Minibinder design against a bacterial cyclophilin-like domain

The target, a bacterial cyclophilin-like domain-containing protein: MKASTVSAKIRWRKRSAFSIALFVACSGATNAVYSAPGGPTNQATSRSEGTHPVHVQIAIGSRTMEATLGDNPAAQDFAAQLPVTVILRDLSDAEKVSGALPKPLSQDGARRTDAGSPGDIAYYAPWGNIAFYRGRGPDAAGVIKIGRITSGVEALNQSGTVRATISRSDEH

The starting binder, 74 residues long: DEEIRREIRELRERKERVDDEADEVYKQIQAEAAEAGEPNPETAEDSPAGRRLFELHRQLYEIRDRLFELEERL

Computed backbone of the complex, before any changes:
């Protein structure tokens, strides 16, 4: 009945030695990630037609997960920041979480609350990070689903901290 | 039956309070990071605010489990 709740207090140590891309210096607030600040006129039809989800690969050590990103504004913002490398740590038996992303994602159109399910990738606005779910998460304000793992989800079953690199795999 | 629905309502109200408190703790973490000149906030077990946010999330997991159980009985 409450088997998973107890392990939700799995503690983690400060492992942010060089894990956090604090100096997003790469793109900064420049063009690559946020590309065009002034193009709201015709992008609705060409940018996010909602025809093809973005495919990504998530390299975790020697393992790889595959996922698809959704087409909501948060998912689009996340895709624009790829590739990214994050350190994932266990928040609970149900999810691994990253540190804060270099840039916050849009919350436009998001539901007031949502709950992660096994295989979901979600942005958690209060922490500015992403979560990879391997079990049920709680229904919480600020959870915004941005994608789903389509293969390799068992890579999340390793306990502890793991480095992950997320990149686009559109050619595949 | 009527008891179950009342407990569900009370749990949902408690969840809203926990969510609101988590948002406030997160704002505190962001303010502390900005004051220290740090880029993005992060949750850490050494930080009182980080530990509190972790505890609030634990409570959300407990509420989730209880709601799930009660809703199956309706």
């Amino acid at each position: 009945m409450k088997a998973s709740t107890v392990s939700a207090k799995i503690r983690w140590r400060k492992r942010s030695a060089f894990s956090i891309a604090l100096f997003v210096a790469c793109s900064g607030a420049t063009n690559a990630v946020y590309s065009a600040p002034g193009g709201p006129t015709n992008q609705a039809t060409s940018r996010s037609e909602g025809t093809h989800p973005v495919h990504v690969q998530i390299a975790i050590g020697s393992r790889t997960m595959e996922a698809t990103l959704g087409d909501n504004p948060a998912a689009q913002d996340f895709a624009a920041q790829l590739p990214v490398t994050v350190i994932l740590r266990d928040l609970s038996d149900a999810e691994k979480v990253s540190g804060a992303l270099p840039k916050p994602l849009s919350q436009d159109g998001a539901r007031r609350t949502d709950a992660g399910s096994p295989g979901d990738i979600a942005y958690y606005a209060p922490w500015g990070n992403i979560a990879f779910y391997r079990g049920r998460g709680p229904d919480a304000a600020g959870v915004i689903k941005i994608g789903r793992i389509t293969s390799g989800v068992e890579a999340l079953n390793q306990s502890g901290t793991v480095r992950a690199t997320i990149s686009r795999s559109d050619e595949h | 039956d009527e008891e179950i629905r009342r407990e569900i309502r009370e749990l949902r109200e408690r969840k809203e309070r926990v969510d609101d408190e988590a948002d406030e703790v997160y704002k505190q973490i962001q303010a502390e990071a900005a004051e220290a000149g740090e880029p993005n906030p992060e949750t850490a077990e050494d930080s009182p605010a980080g530990r509190r946010l972790f505890e609030l999330h634990r409570q959300l997991y407990e509420i989730r489990d209880r709601l799930f159980e009660l809703e199956e009985r309706l």

The site is mostly loops, with a few strand residues. At the start, the binder's first helix meets the target's Ala125, Pro126, Asp139 and Ala141, while its third lies against Trp127, Ser92, Glu95 and the loop from Arg136 to Ala140. All structures here are computed, and every effect on binding is judged from those models rather than measured.

Round 1 makes E45K, and the binder ends up with better predicted binding. In the binder's second helix, Glu45 has no lasting contact, whereas Lys45 rests against the target's Trp127 in a shifted pose. A lysine's long chain and positive charge can both suit an aromatic face, which may explain the gain. The variant becomes the working design.

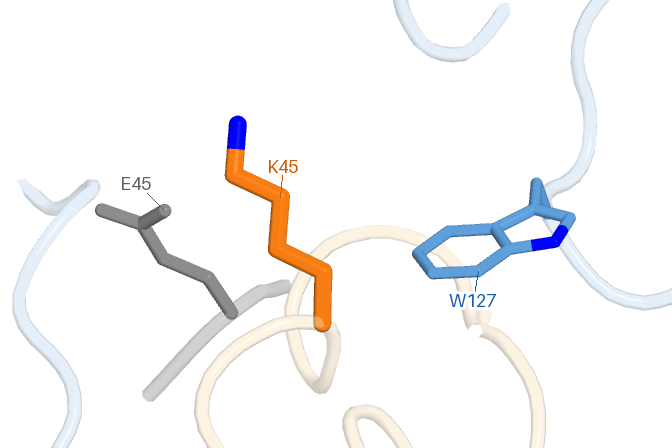
E45K beside the target's Trp127, with the old side chain gray, the new one orange and target residues blue. Only one of the repeated predictions is pictured each time, with dashes for its possible hydrogen bonds; the text goes by what most predictions agree on, which may be fewer bonds.

Round 2 pairs A44W with R64I, and this variant is predicted to bind far less tightly than the working design. The model cannot place it reliably. Binder Ala44 has no stable contact, but Arg64, in the third helix, hydrogen-bonds to the backbone of the target's Arg136 and lies along Gly137 and Pro138. Isoleucine cannot supply that bond, though the bulky tryptophan could also be responsible. Both are dropped.

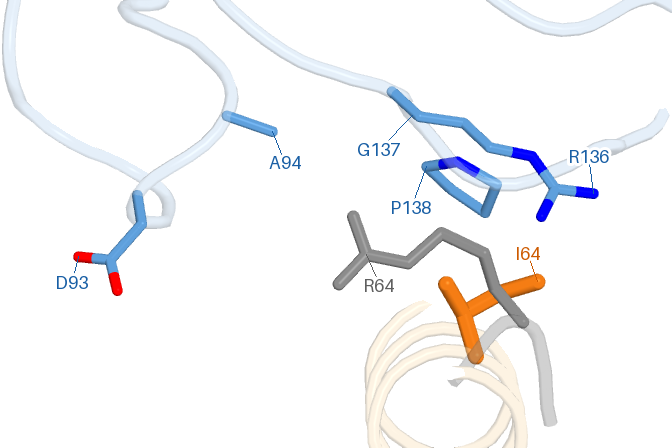
R64I with the target's Asp93, Ala94 and Arg136 to Pro138.

Round 3's variant, D19L with F68I, is a keeper, predicted to bind far better. In the first helix, Asp19 only grazes the target's Thr113, Asp139 and Ala140, while Leu19 settles against all three. Removing an acid beside Asp139 and adding nonpolar surface is the likelier explanation, since Ile68 simply inherits Phe68's contact with target Arg136. The accompanying shift costs several contacts, including binder Asp23's salt bridge to target Arg112.

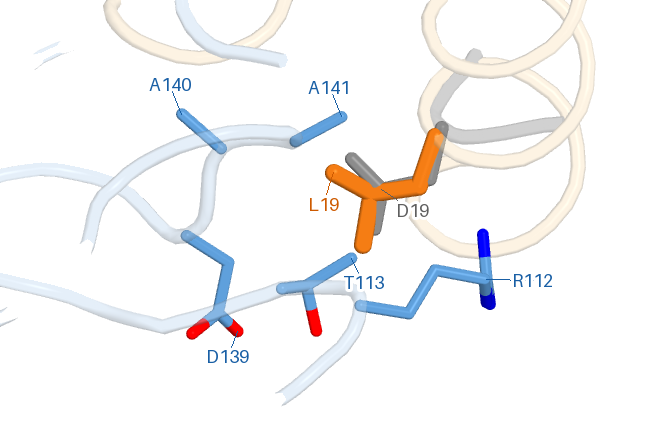
D19L among the target's Arg112, Thr113 and Asp139 to Ala141.

In round 4, P41M with Y61W is predicted to reduce affinity sharply, and no dependable pose emerges. Binder Pro41 had rested on the target's Trp127, and Tyr61 had hydrogen-bonded to its Ser92 and Glu95. Tryptophan is larger and lacks the hydroxyl, while methionine gives up proline's rigidity. Either could be at fault, and neither is kept.

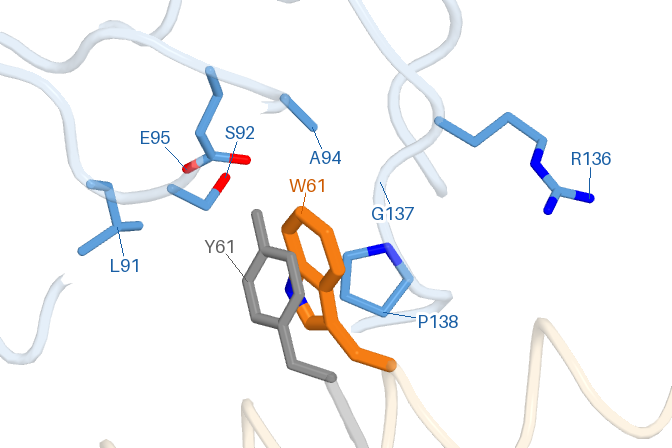
Y61W near the target's Ser92, Glu95 and Pro138.

Should round 5's P41R and H57V be adopted, the target is expected to be held much more weakly. Arg41 loses the proline's contact with target Trp127, and Val57, like the histidine before it, only brushes target Tyr124. The shifted binder picks up contacts with the target's Pro104 and Pro126, apparently too little to compensate. Both are discarded.

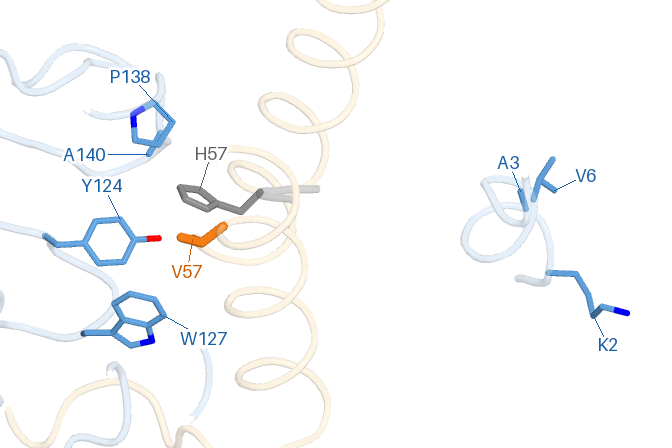
H57V with the target's Tyr124, Trp127, Pro138 and Ala140.

As for round 6's Y26K, R58Q and E69D, predicted binding ends up far worse. Binder Tyr26 covers the target's Ala125 and Pro126 and hydrogen-bonds to Gln107, but Lys26 retains only Pro126, so losing the ring is a plausible cause. Gln58 also gives up a contact with target Phe18, while position 69 stays clear of the target. None is retained.

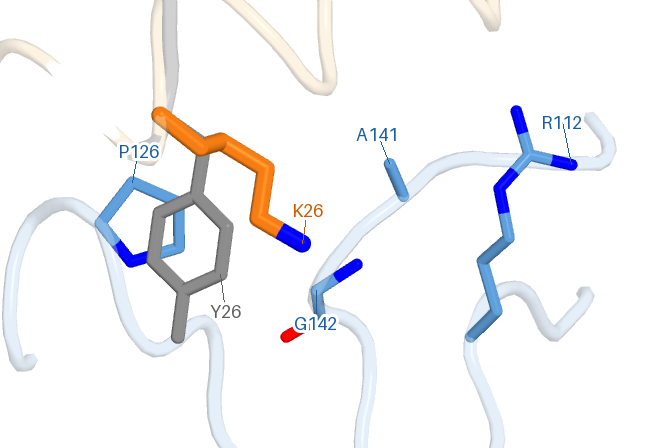
Y26K beside the target's Arg112, Pro126, Ala141 and Gly142.

Round 7 combines H57D and E72D, and the variant is predicted to bind more tightly. Asp57 turns the histidine's glancing contact into a hydrogen bond with target Tyr124, whose hydroxyl is a natural partner for a carboxylate. As the pose adjusts, binder Tyr61 also presses against target Glu95. Position 72 has no lasting contact either way, so Asp57 is the probable contributor. Both go forward.

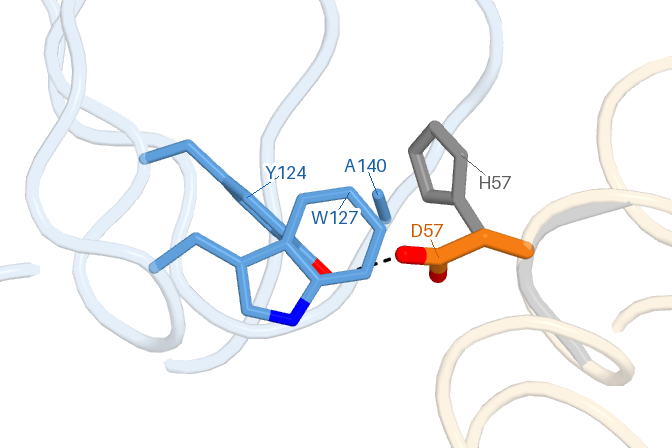
H57D with the target's Tyr124, Trp127 and Ala140.

Round 8's variant, R14Q with R64E, is one to drop, with far weaker predicted binding. Glu64 forms a salt bridge with target Arg136, but the backbone hydrogen bond goes, and in the altered pose binder Tyr61 loses its bond to target Ser92. Position 14 remains off the interface. Pairing opposite charges seems a poor trade for those two bonds.

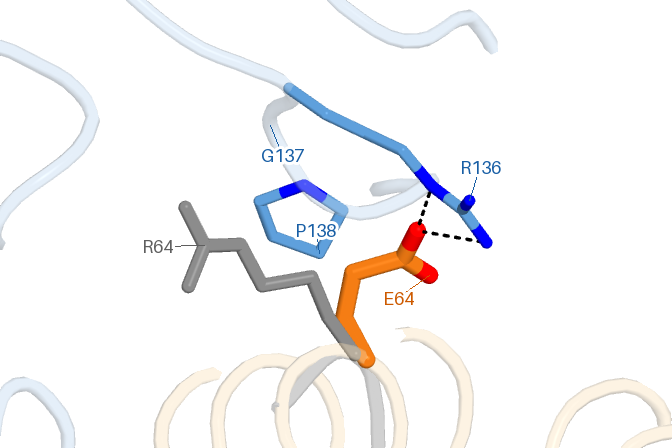
R64E against the target's Arg136, Gly137 and Pro138.

In round 9, L19Y, L53V and R64D are together predicted to reduce affinity severely, leaving the binder without a trustworthy placement. Three contacts are disturbed at once: Leu19 by the target's Thr113, Leu53 on its Pro126, and Arg64 at its Arg136. The blame cannot be divided, and all three are rejected.

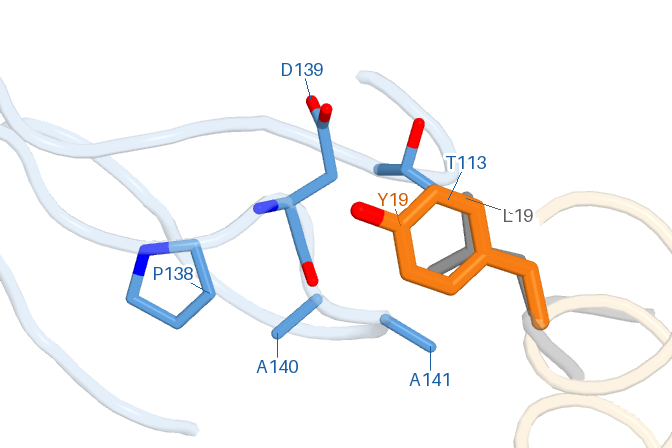
L19Y beside the target's Thr113 and Pro138 to Ala141.

Should round 10's L60M and E71M be adopted, the modelled hold on the target weakens. Met60 sits more firmly on target Asp139 than leucine does, but Met71 cannot keep the glutamate's salt bridge to target Arg136. Binder Ile68 also slips off that arginine, and Tyr61 eases away from target Glu95. These losses probably outweigh the gain, and the working design stands.

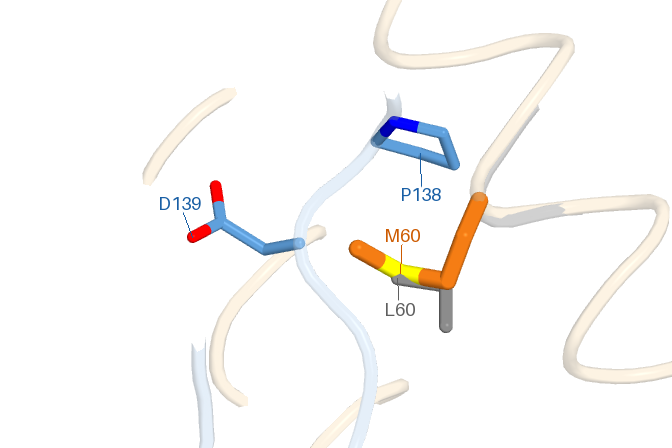
L60M with the target's Pro138 and Asp139.

As for round 11's K45R and L53P, the binder ends up far worse in the prediction, with no reliable pose. Arginine keeps the positive charge that lay beside target Trp127. Proline is the stronger suspect, since it replaces the leucine on target Pro126 and is likely to distort the third helix. Neither goes forward.

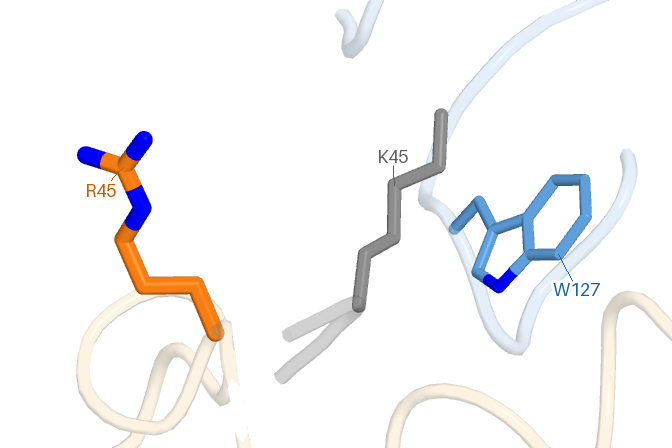
K45R beside the target's Trp127.

Round 12 restores two starting residues with L19D and D57H, and the variant is expected to bind far less tightly. Asp19 makes no lasting contact, His57 lacks the bond to target Tyr124, and binder Ile68 and Glu71 both leave target Arg136. This supports keeping Leu19 and Asp57, without showing which matters more, and the reversions are dropped.

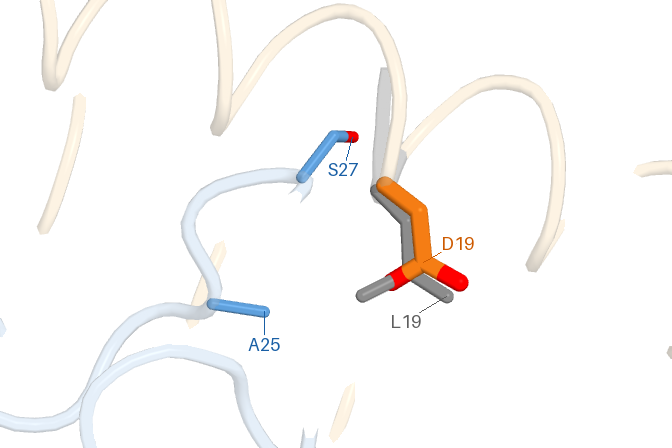
L19D with the target's Ala25 and Ser27.

Round 13's variant, D23Y with Y26F, is a keeper, with better predicted binding. Tyr23 keeps the aspartate's contact with target Arg112 and extends to Ala141. Phe26 still covers the target's Ala125 and Pro126 and adds Gly142, while binder Gln30 takes over the hydrogen bond to target Gln107. Broader aromatic cover may explain the gain, and the hydroxyl at 26 appears dispensable.

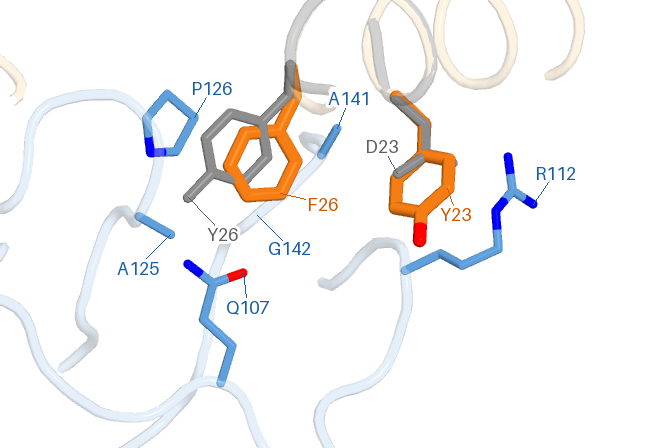
D23Y and Y26F among the target's Gln107, Arg112, Ala125, Pro126, Ala141 and Gly142.

In round 14, A44I with L53W is predicted to reduce affinity. Trp53 adds the target's Tyr124 and Ala141 to the leucine's contacts with Pro126 and Trp127, while Ile44 loses alanine's faint touch on Trp127. The pose moves, but the broader contacts do not explain the decline. Both are set aside.

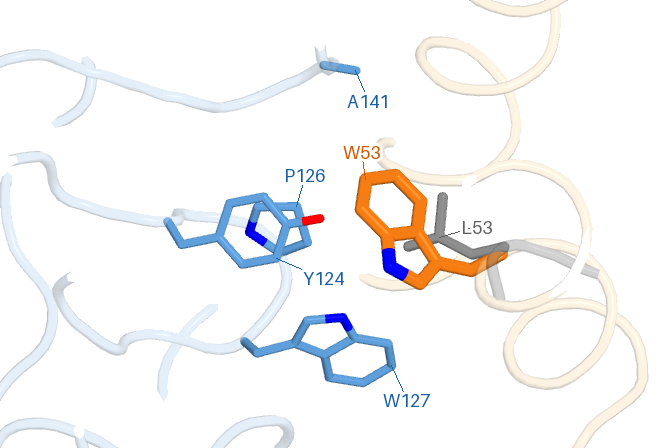
L53W with the target's Tyr124, Pro126, Trp127 and Ala141.

Should round 15's P39T, E42A and F54Q be adopted, the target is expected to be held more tightly. In a shifted pose, Gln54 lies against target Trp127, where Phe54 had no stable contact. Thr39 skims target Pro104, and Ala42 makes lighter contact with target Ala100 than the glutamate did. Fuller enclosure of Trp127 may help, though no single mutation can be credited. All three are adopted.

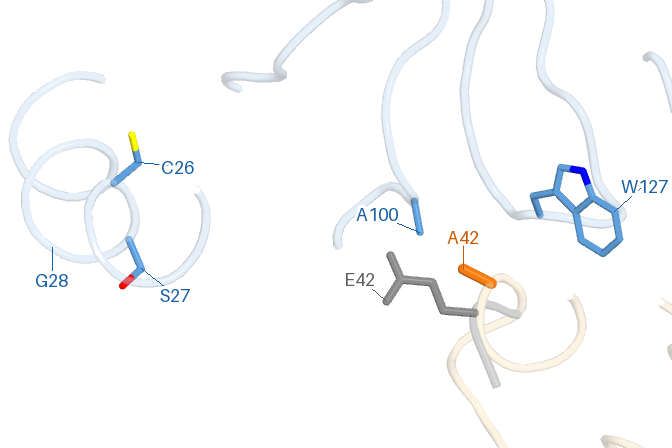
E42A near the target's Ala100 and Trp127.

As for round 16's G50N, predicted binding ends up worse. Asn50, like the glycine, just grazes target Trp127, but the binder moves: Ile29 and Pro41 both come off that ring, and Pro41 also leaves target Gly128. A side chain here probably hinders the close approach that glycine allows, so Gly50 stays.

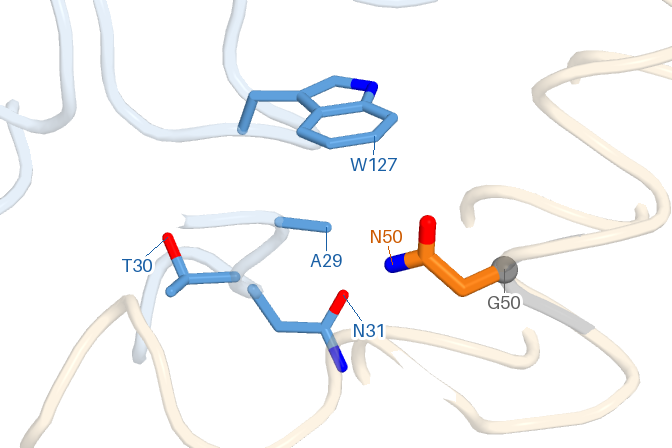
G50N near the target's Trp127.

The best design overall is that of round 15, with a confidently modelled interface and far better predicted binding than the start. It carries D19L, D23Y, Y26F, P39T, E42A, E45K, F54Q, H57D, F68I and E72D.

Its sequence: DEEIRREIRELRERKERVLDEAYEVFKQIQAEAAEAGETNPATAKDSPAGRRLQELDRQLYEIRDRLIELEDRL

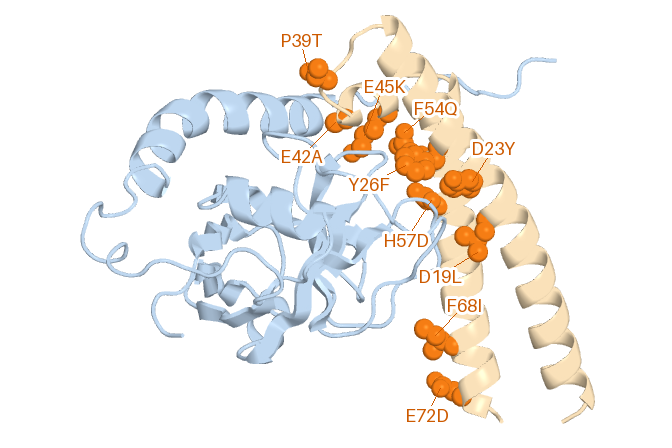
The final complex, target pale blue and binder pale orange, with side chains that differ from the start as orange spheres.

The predictions favor a binder that surrounds the target's Trp127 with Ile29, Pro41, Lys45, Leu53 and Gln54, leaving glycine at 50. On the first helix, they favor leucine at 19 against target Thr113 and Ala140, and aromatic rings at 23 and 26 over target Arg112 and Pro126. Binder Lys15 and Asp20 add salt bridges to target Asp139 and Arg112. The third helix needs matched polar groups: Asp57 for target Tyr124, Tyr61 for Ser92 and Glu95, Arg64 for Asp93 and the Arg136 backbone, and Glu71 for the Arg136 side chain.

They disfavor asparagine at 50, an acid at 19, lysine at 26, and replacing Pro41, Leu53, Tyr61, Arg64 or Glu71. Only the first was tested alone, so the other warnings rest on combined mutations.